# Reshaping a nanobody against a plasmid killer protein

The target was a plasmid maintenance system killer protein from unclassified Opitutae, or possibly one domain of it: MEPYDFALDAEAIHAFTSESGREREKLLQIFDGLARHPFEPGDYSESGLTGREYQVKLQDDLIVTWWVDHAAKEVRIVRLEWA

The starting binder was a nanobody of 126 residues: QVQLVESGGGLVQAGGSLRLSCAASGNIQRLYIMGWYRQTPGSQRELVATIILFRSKEAGNTNYVDSVKGRFTISGDNAKNTVYLQMSSLKPEDTAVYYCNLRQRPSGGSPLEDYWGQGTQVTVSS

Here is the predicted structure of the unmutated complex.
């Protein structure tokens, strides 16, 4: 099984950089976990405007939304929301 | 434990409107997802709409199945732990039992909790 990477889109980068260094480290561990398990579904799915299926997971006070680009072997983080 | 109670179903003519309600009670977390699903006999339960709810702030992202976009609107009232589905321009194809759903995770390592209501019948006559 080849490893996947993760990448954040612009909206997710903005949300990520708004956090403290301690919180950013926690987020990086979450993203790394998603990349290590790229075939695992989230807690539910969303349909985007282009028909792309996004995975959504509830983790503590955070909601992470991503899709998996299997051709590029990348987990693409598109949204981060906090309670 | 969470309980969900749906209401607002009934018989309506094509082109008409209905508003479904689902009240949640019990041990509801700070962050949860509510939604509406529907089912006809012999078919799998299908997603209609979802909404992200927070106990202490405005609702988050909403999502809809393509067949209802522009016709149905999901909204939430976190003070009442209640979600609504406003259904407009109803078609006979919307006839189904509609189920309310609540999903939450009490802590990061806990299994996802997945609760369902009893269902409410929506019938759209031509």
């Amino acid at each position: 099984m080849e490893p996947y990477d993760f990448a954040l889109d612009a909206e997710a980068i903005h949300a990520f950089t708004s956090e403290s260094g301690r919180e950013r480290e926690k987020l990086l561990q979450i993203f790394d976990g998603l990349a290590r398990h790229p075939f695992e579904p989230g807690d539910y799915s969303e349909s985007g405007l282009t028909g792309r299926e996004y995975q959504v997971k509830l983790q503590d006070d955070l909601i992470v939304t991503w899709w998996v680009d299997h051709a590029a072997k990348e987990v693409r983080i598109v949204r981060l929301e906090w309670a | 434990q969470v309980q969900l109670v749906e209401s607002g179903g009934g018989l309506v003519q094509a082109g008409g409107s209905l508003r479904l309600s689902c009240a949640a009670s019990g041990n509801i977390q700070r962050l949860y997802i509510m939604g509406w699903y529907r089912q006809t006999p012999g078919s799998q339960r299908e997603l209609v709409a979802t909404i992200i709810l927070f106990r202490s702030k405005e609702a988050g992202n909403t999502n809809y199945v393509d067949s209802v976009k522009g016709r149905f609107t999901i909204s939430g009232d976190n003070a009442k732990n209640t979600v609504y589905l406003q259904m407009s321009s109803l078609k006979p194809e919307d006839t189904a039992v509609y189920y309310c759903n609540l999903r939450q995770r009490p802590s990061g390592g806990s299994p996802l909790e997945d609760y369902w209501g009893q269902g409410t019948q929506v019938t759209v006559s031509s």

The site lay mostly on the target's strands, taking in D43 to S47, V56 to L58, L62, I63, R79, E81 and W82, along with the loop residues D60, D61 and A83. It mixed acidic side chains with hydrophobic ones, and the nanobody met it with all three CDR loops and some framework. Residues are numbered sequentially along each chain, without an antibody numbering scheme.

Every structure and binding effect described here was computed, not measured. A script chose the replacements, building each candidate on the running best.

Candidate 1. When L112D was introduced in the nanobody's CDR3, the predicted complex was much weaker. The leucine had rested against the target's D43. The variant had no reliable pose, but placing one carboxylate beside another plausibly caused repulsion. The starting design stayed the running best.

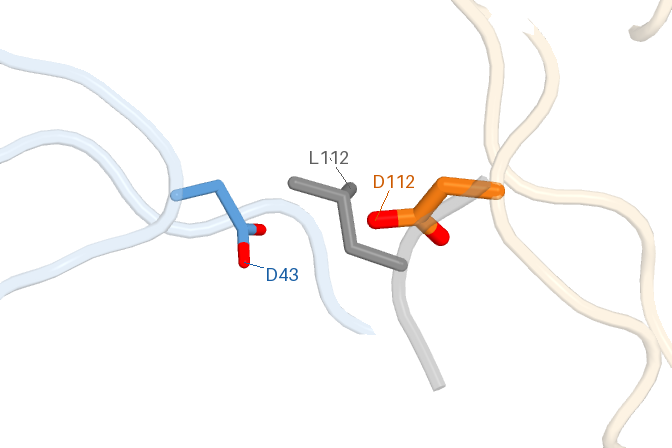
L112D beside the target's D43, with the old side chain in gray, the new one in orange and target residues in blue. Throughout, dashed lines are the polar contacts of just the one model drawn; the discussion ignores those that don't recur across predictions.

Candidate 2. As for L112G, the binder ended up with worse predicted binding. Its position on the target was uncertain. Glycine has no side chain to lay against the target's D43 and makes a loop more flexible, either of which could have mattered. Leucine stayed.

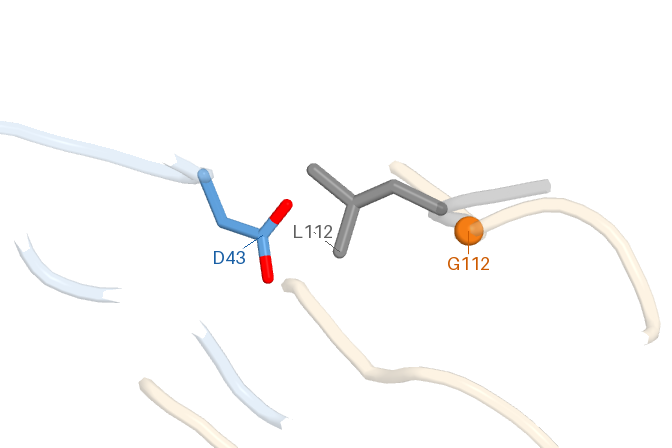
L112G near the target's D43, overlaid on the earlier design's pose.

Candidate 3. The change was F54L in CDR2, and the modelled hold on the target became looser. The phenylalanine had packed against the target's W82 and A83. The smaller leucine may have covered that patch less well, though no dependable pose showed this, and it was dropped.

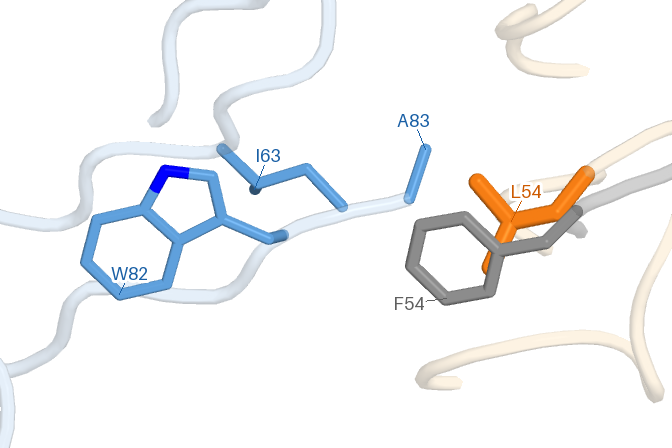
F54L with the target's I63, W82 and A83.

Candidate 4. With Y32S and I33P together in CDR1, the binder was predicted to be far looser than the running best. Its Y32 had made no steady target contact, while I33 had sat against the target's Y44 and L58. Proline might have distorted the backbone, but with two replacements and an unresolved placement, neither could be singled out. Both were discarded.

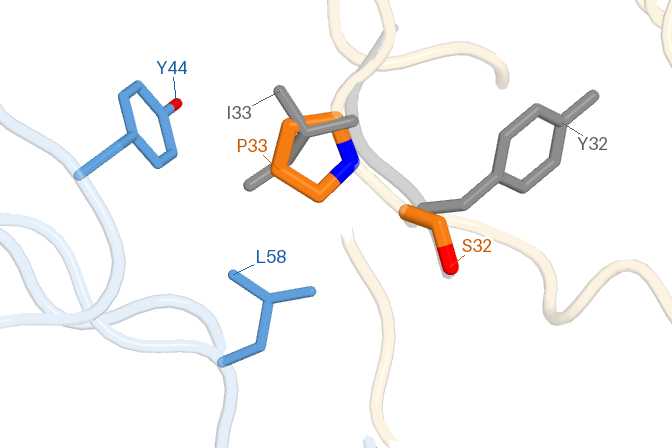
I33P and Y32S overlaid on the earlier pose, with the target's Y44 and L58.

Candidate 5. Given R103Y and L112R in CDR3, the model expected sharply diminished binding. The binder's R103 had only grazed the target's D43, Y44 and L58, and L112 had leaned on D43. An arginine might seem a natural partner for that aspartate, yet the pair produced no convincing complex and was not kept.

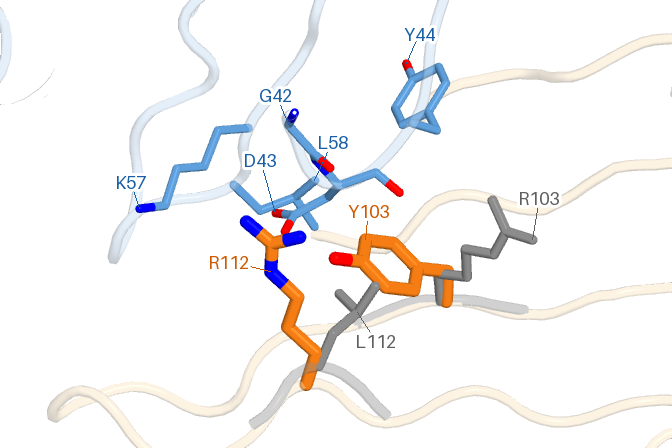
R103Y and L112R overlaid on the earlier pose, with the target's G42, D43, Y44, K57 and L58.

Candidate 6. L112I appeared, in the prediction, to make the binder less potent at binding than the running best. Isoleucine is as hydrophobic as leucine but branches closer to the backbone, so the fit against the target's D43 may depend on shape. No trustworthy pose was available to check this, and leucine remained.

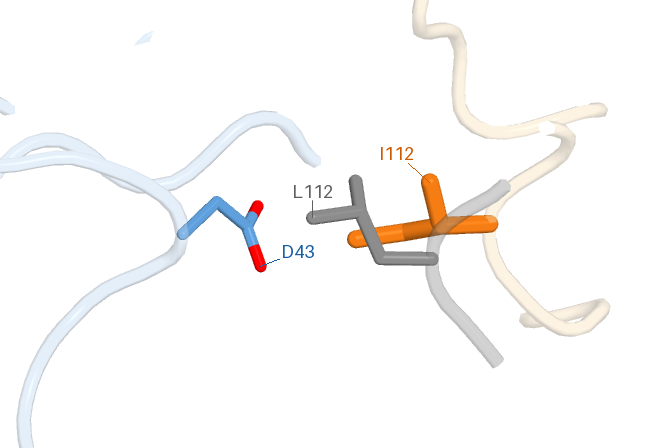
L112I next to the target's D43.

Candidate 7. When L31I was introduced in CDR1, the predicted complex was about as tight as before. Leucine had packed on the target's D61 and I63, and isoleucine kept both contacts while also reaching A83. This spot seemed to accept either shape, but the added contact brought no clear gain, so L31 stayed.

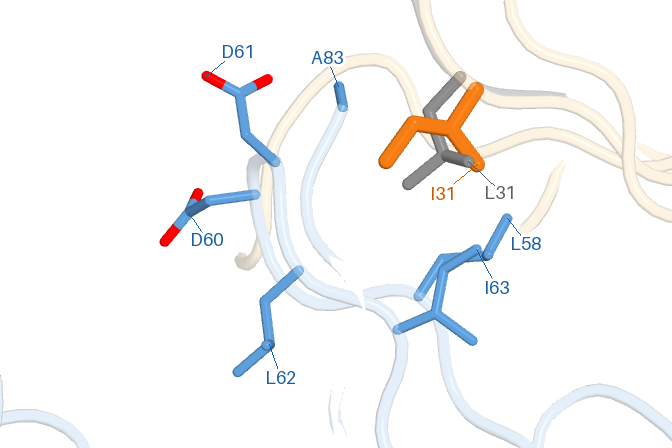
L31I among the target's L58, D60, D61, L62, I63 and A83.

Candidate 8. As for I33M with F54I, the nanobody came out binding worse in the model. The original residues had covered the target's Y44 and L58, and its W82 and A83, respectively. Both replacements were hydrophobic, suggesting that greasiness alone was not enough, but the uncertain pose revealed no more. Neither was carried forward.

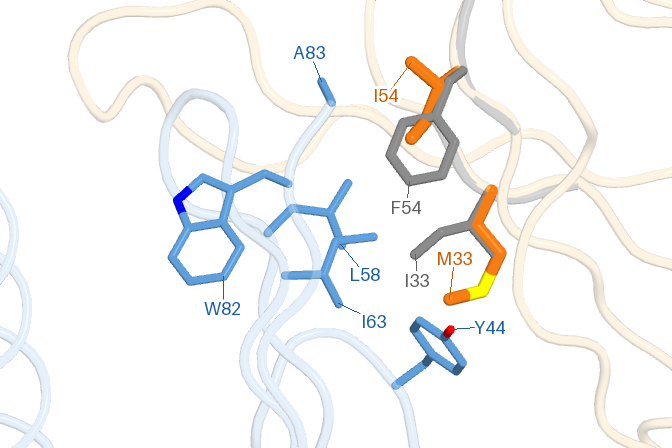
F54I and I33M overlaid on the earlier pose, with the target's Y44, L58, I63, W82 and A83.

Candidate 9. The replacement was I33N, and the computed grip on the target loosened. The model could not settle on a binding mode. A polar amide was probably a poor substitute for isoleucine against the target's Y44 ring and L58 side chain, and it was set aside.

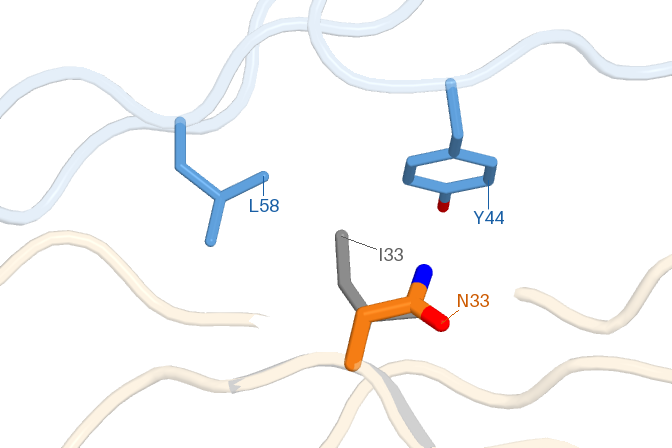
I33N overlaid on the earlier pose, near the target's Y44 and L58.

Candidate 10. L112N left the binder likely looser than the running best, by prediction. Asparagine could in principle hydrogen bond to the target's D43, but no well-defined complex emerged. Leucine's nonpolar bulk may have been worth more than that possibility, and the starting design stood.

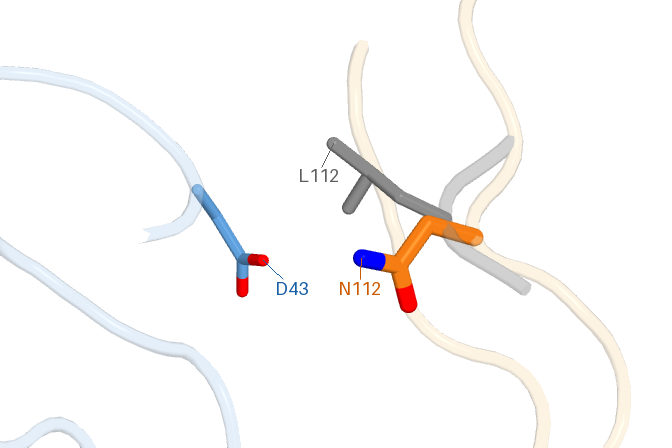
L112N overlaid on the earlier pose, beside the target's D43.

Candidate 11. Given F54R and R103K, the model expected greatly improved binding. Like the phenylalanine, R54 packed on the target's A83, but it traded packing on W82 for a hydrogen bond to that residue's backbone, a bond the binder's K57 now lost. K103 settled against the target's Y44, which arginine had only brushed. The binder's L31 also gained the target's W82 and A83, and its I33 gained I63. Arginine's long, hydrogen-bonding side chain may suit the end of the target chain, though the credit could not be divided between the replacements. The pair became the running best.

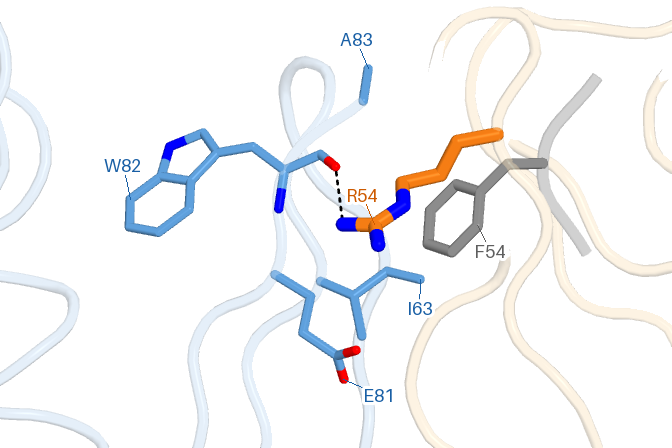
F54R with the target's I63, E81, W82 and A83.

Candidate 12. R105M in CDR3 made the binder, as modelled, far less potent at binding than the running best. The arginine had formed a salt bridge with the target's D43, hydrogen bonded to the backbone of L58 and packed on L58 too. Methionine offers length without the charge or side-chain donors, which probably explains the loss, although its pose was unreliable. R105 stayed.

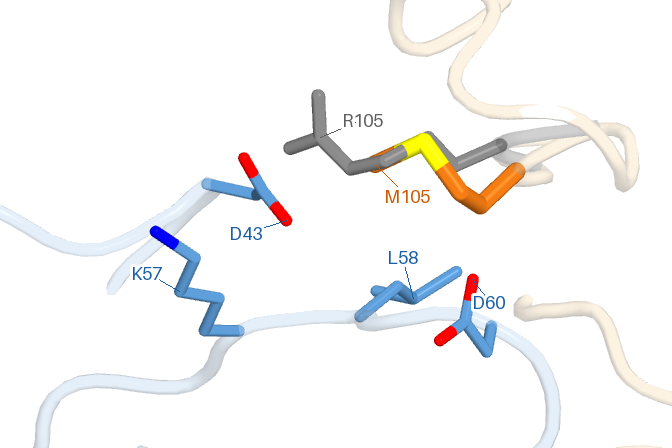
R105M with the target's D43, K57, L58 and D60.

Candidate 13. When R30K and R54L were introduced, the predicted complex was much weaker. The binder's R30, in CDR1, had made a salt bridge with the target's D61, whereas lysine merely skimmed A83. L54 still packed on the target's A83 but lacked the hydrogen bond to W82's backbone, and the binder's L31 lost W82 as well. Either missing polar link could have been costly, and both arginines were retained.

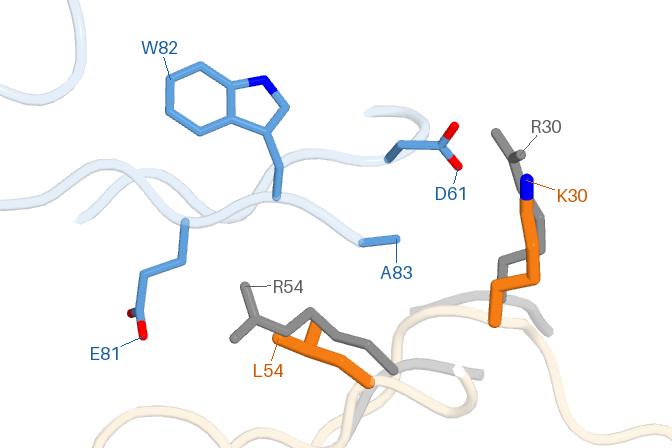
R54L and R30K with the target's D61, E81, W82 and A83.

Candidate 14. As for I33V, the binder ended up with better predicted binding. Valine kept the packing on the target's Y44 and L58 but no longer reached I63, and the binder's framework L47 lost its contact with Y44. Those losses did not explain the gain; perhaps the smaller branched side chain simply fitted with less strain. V33 joined the running best.

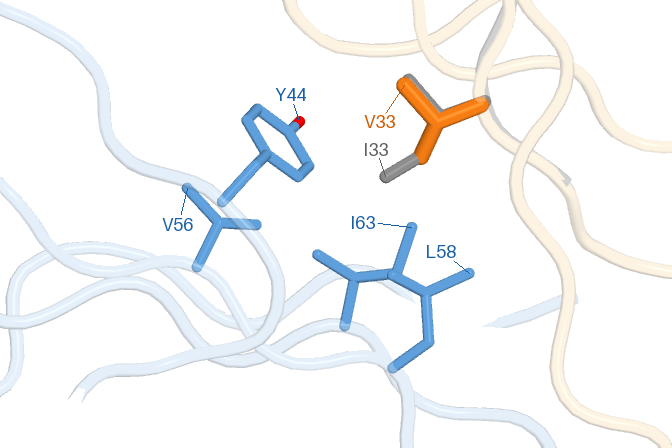
I33V with the target's Y44, V56, L58 and I63.

Candidate 15. The change was L112K, and the modelled hold became far looser. Despite a charge complementary to the target's D43, lysine yielded no credible pose. With acidic, basic, polar, tiny and differently branched substitutes all faring worse, this position seemed to need leucine's particular shape, and leucine was kept.

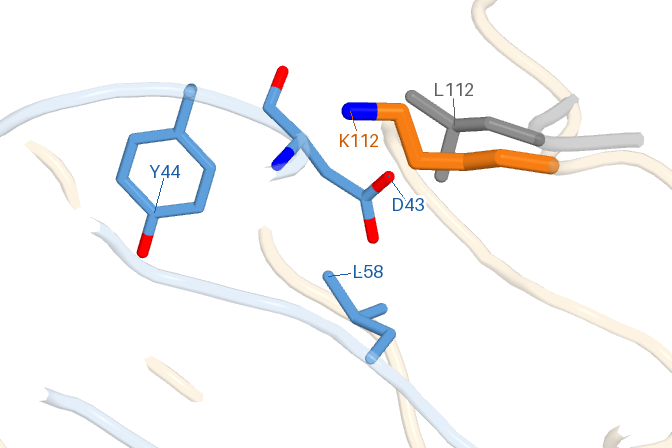
L112K overlaid on the earlier pose, with the target's D43, Y44 and L58.

Candidate 16. With K103W and S107K in CDR3, the binder was computed to be much looser than the running best. Its K103 had packed on the target's Y44, and S107 had been only just in reach of D60. A bulky indole may have crowded the interface, but the placement was uncertain and the new lysine could also have contributed. Both were dropped.

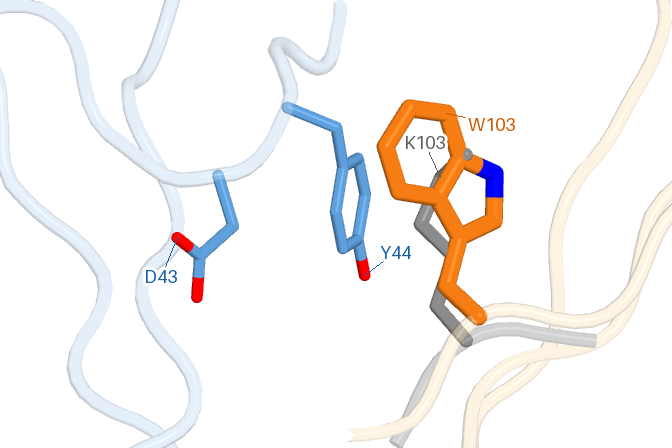
K103W near the target's D43 and Y44.

Candidate 17. Given I52H in CDR2, the model expected improved binding. Isoleucine had packed only on the target's I63. Histidine preserved that contact, added packing on E81 and hydrogen bonded to both Y44 and E81, while the binder's L47 came to rest on the target's E46. A compact ring with polar nitrogens seemed well suited to this border between hydrophobic and polar surface. H52 entered the running best.

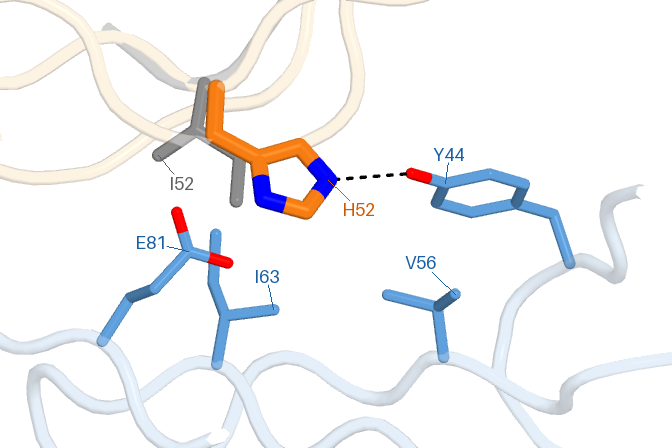
I52H with the target's Y44, V56, I63 and E81.

Candidate 18. V33Y with H52R was predicted to leave the binder far less potent at binding than the running best. Valine had nestled against the target's Y44 and L58, and histidine had linked Y44 to E81. Two larger side chains around the same tyrosine may have been too crowded, though no firm pose confirmed it. Neither was adopted.

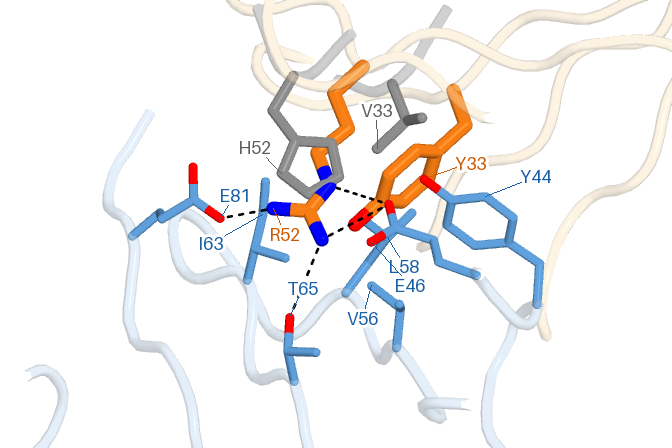
H52R and V33Y with the target's Y44, E46, V56, L58, I63, T65 and E81.

The best design overall was candidate 17, carrying I33V, I52H, F54R and R103K. It had a confidently modelled interface and far better predicted binding than the start.

Its sequence was: QVQLVESGGGLVQAGGSLRLSCAASGNIQRLYVMGWYRQTPGSQRELVATIHLRRSKEAGNTNYVDSVKGRFTISGDNAKNTVYLQMSSLKPEDTAVYYCNLKQRPSGGSPLEDYWGQGTQVTVSS

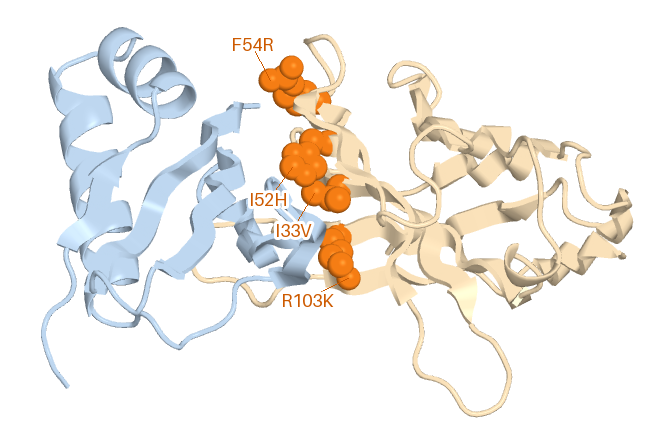
The final complex, with the target in pale blue, the binder in pale orange and side chains that differ from the start as orange spheres.

Against this target, the predictions favored compact hydrophobic packing bordered by well-placed polar contacts. The target's Y44 and L58 were best met by valine at binder position 33, with histidine at 52 bonding to the target's Y44 and E81. Binder position 31 took leucine or isoleucine against the target's D61 and I63. Arginines at binder positions 105 and 30 paired with the target's D43 and D61, respectively, though only 105 was tested alone. Arginine at 54, on the target's W82 and A83, and lysine at 103, on Y44, were favored as a pair. The binder's T50, N61 and N63 added contacts with the target's E46, S47, R79 and E81, but were never varied.

The predictions argued against replacing the binder's L112, even with a positive charge to match the target's D43, and against removing the charge at 105 or putting a polar amide at 33. Less certainly, because these came in pairs, they also disfavored proline or larger side chains at binder position 33, arginine at 52 and aromatic rings at 103.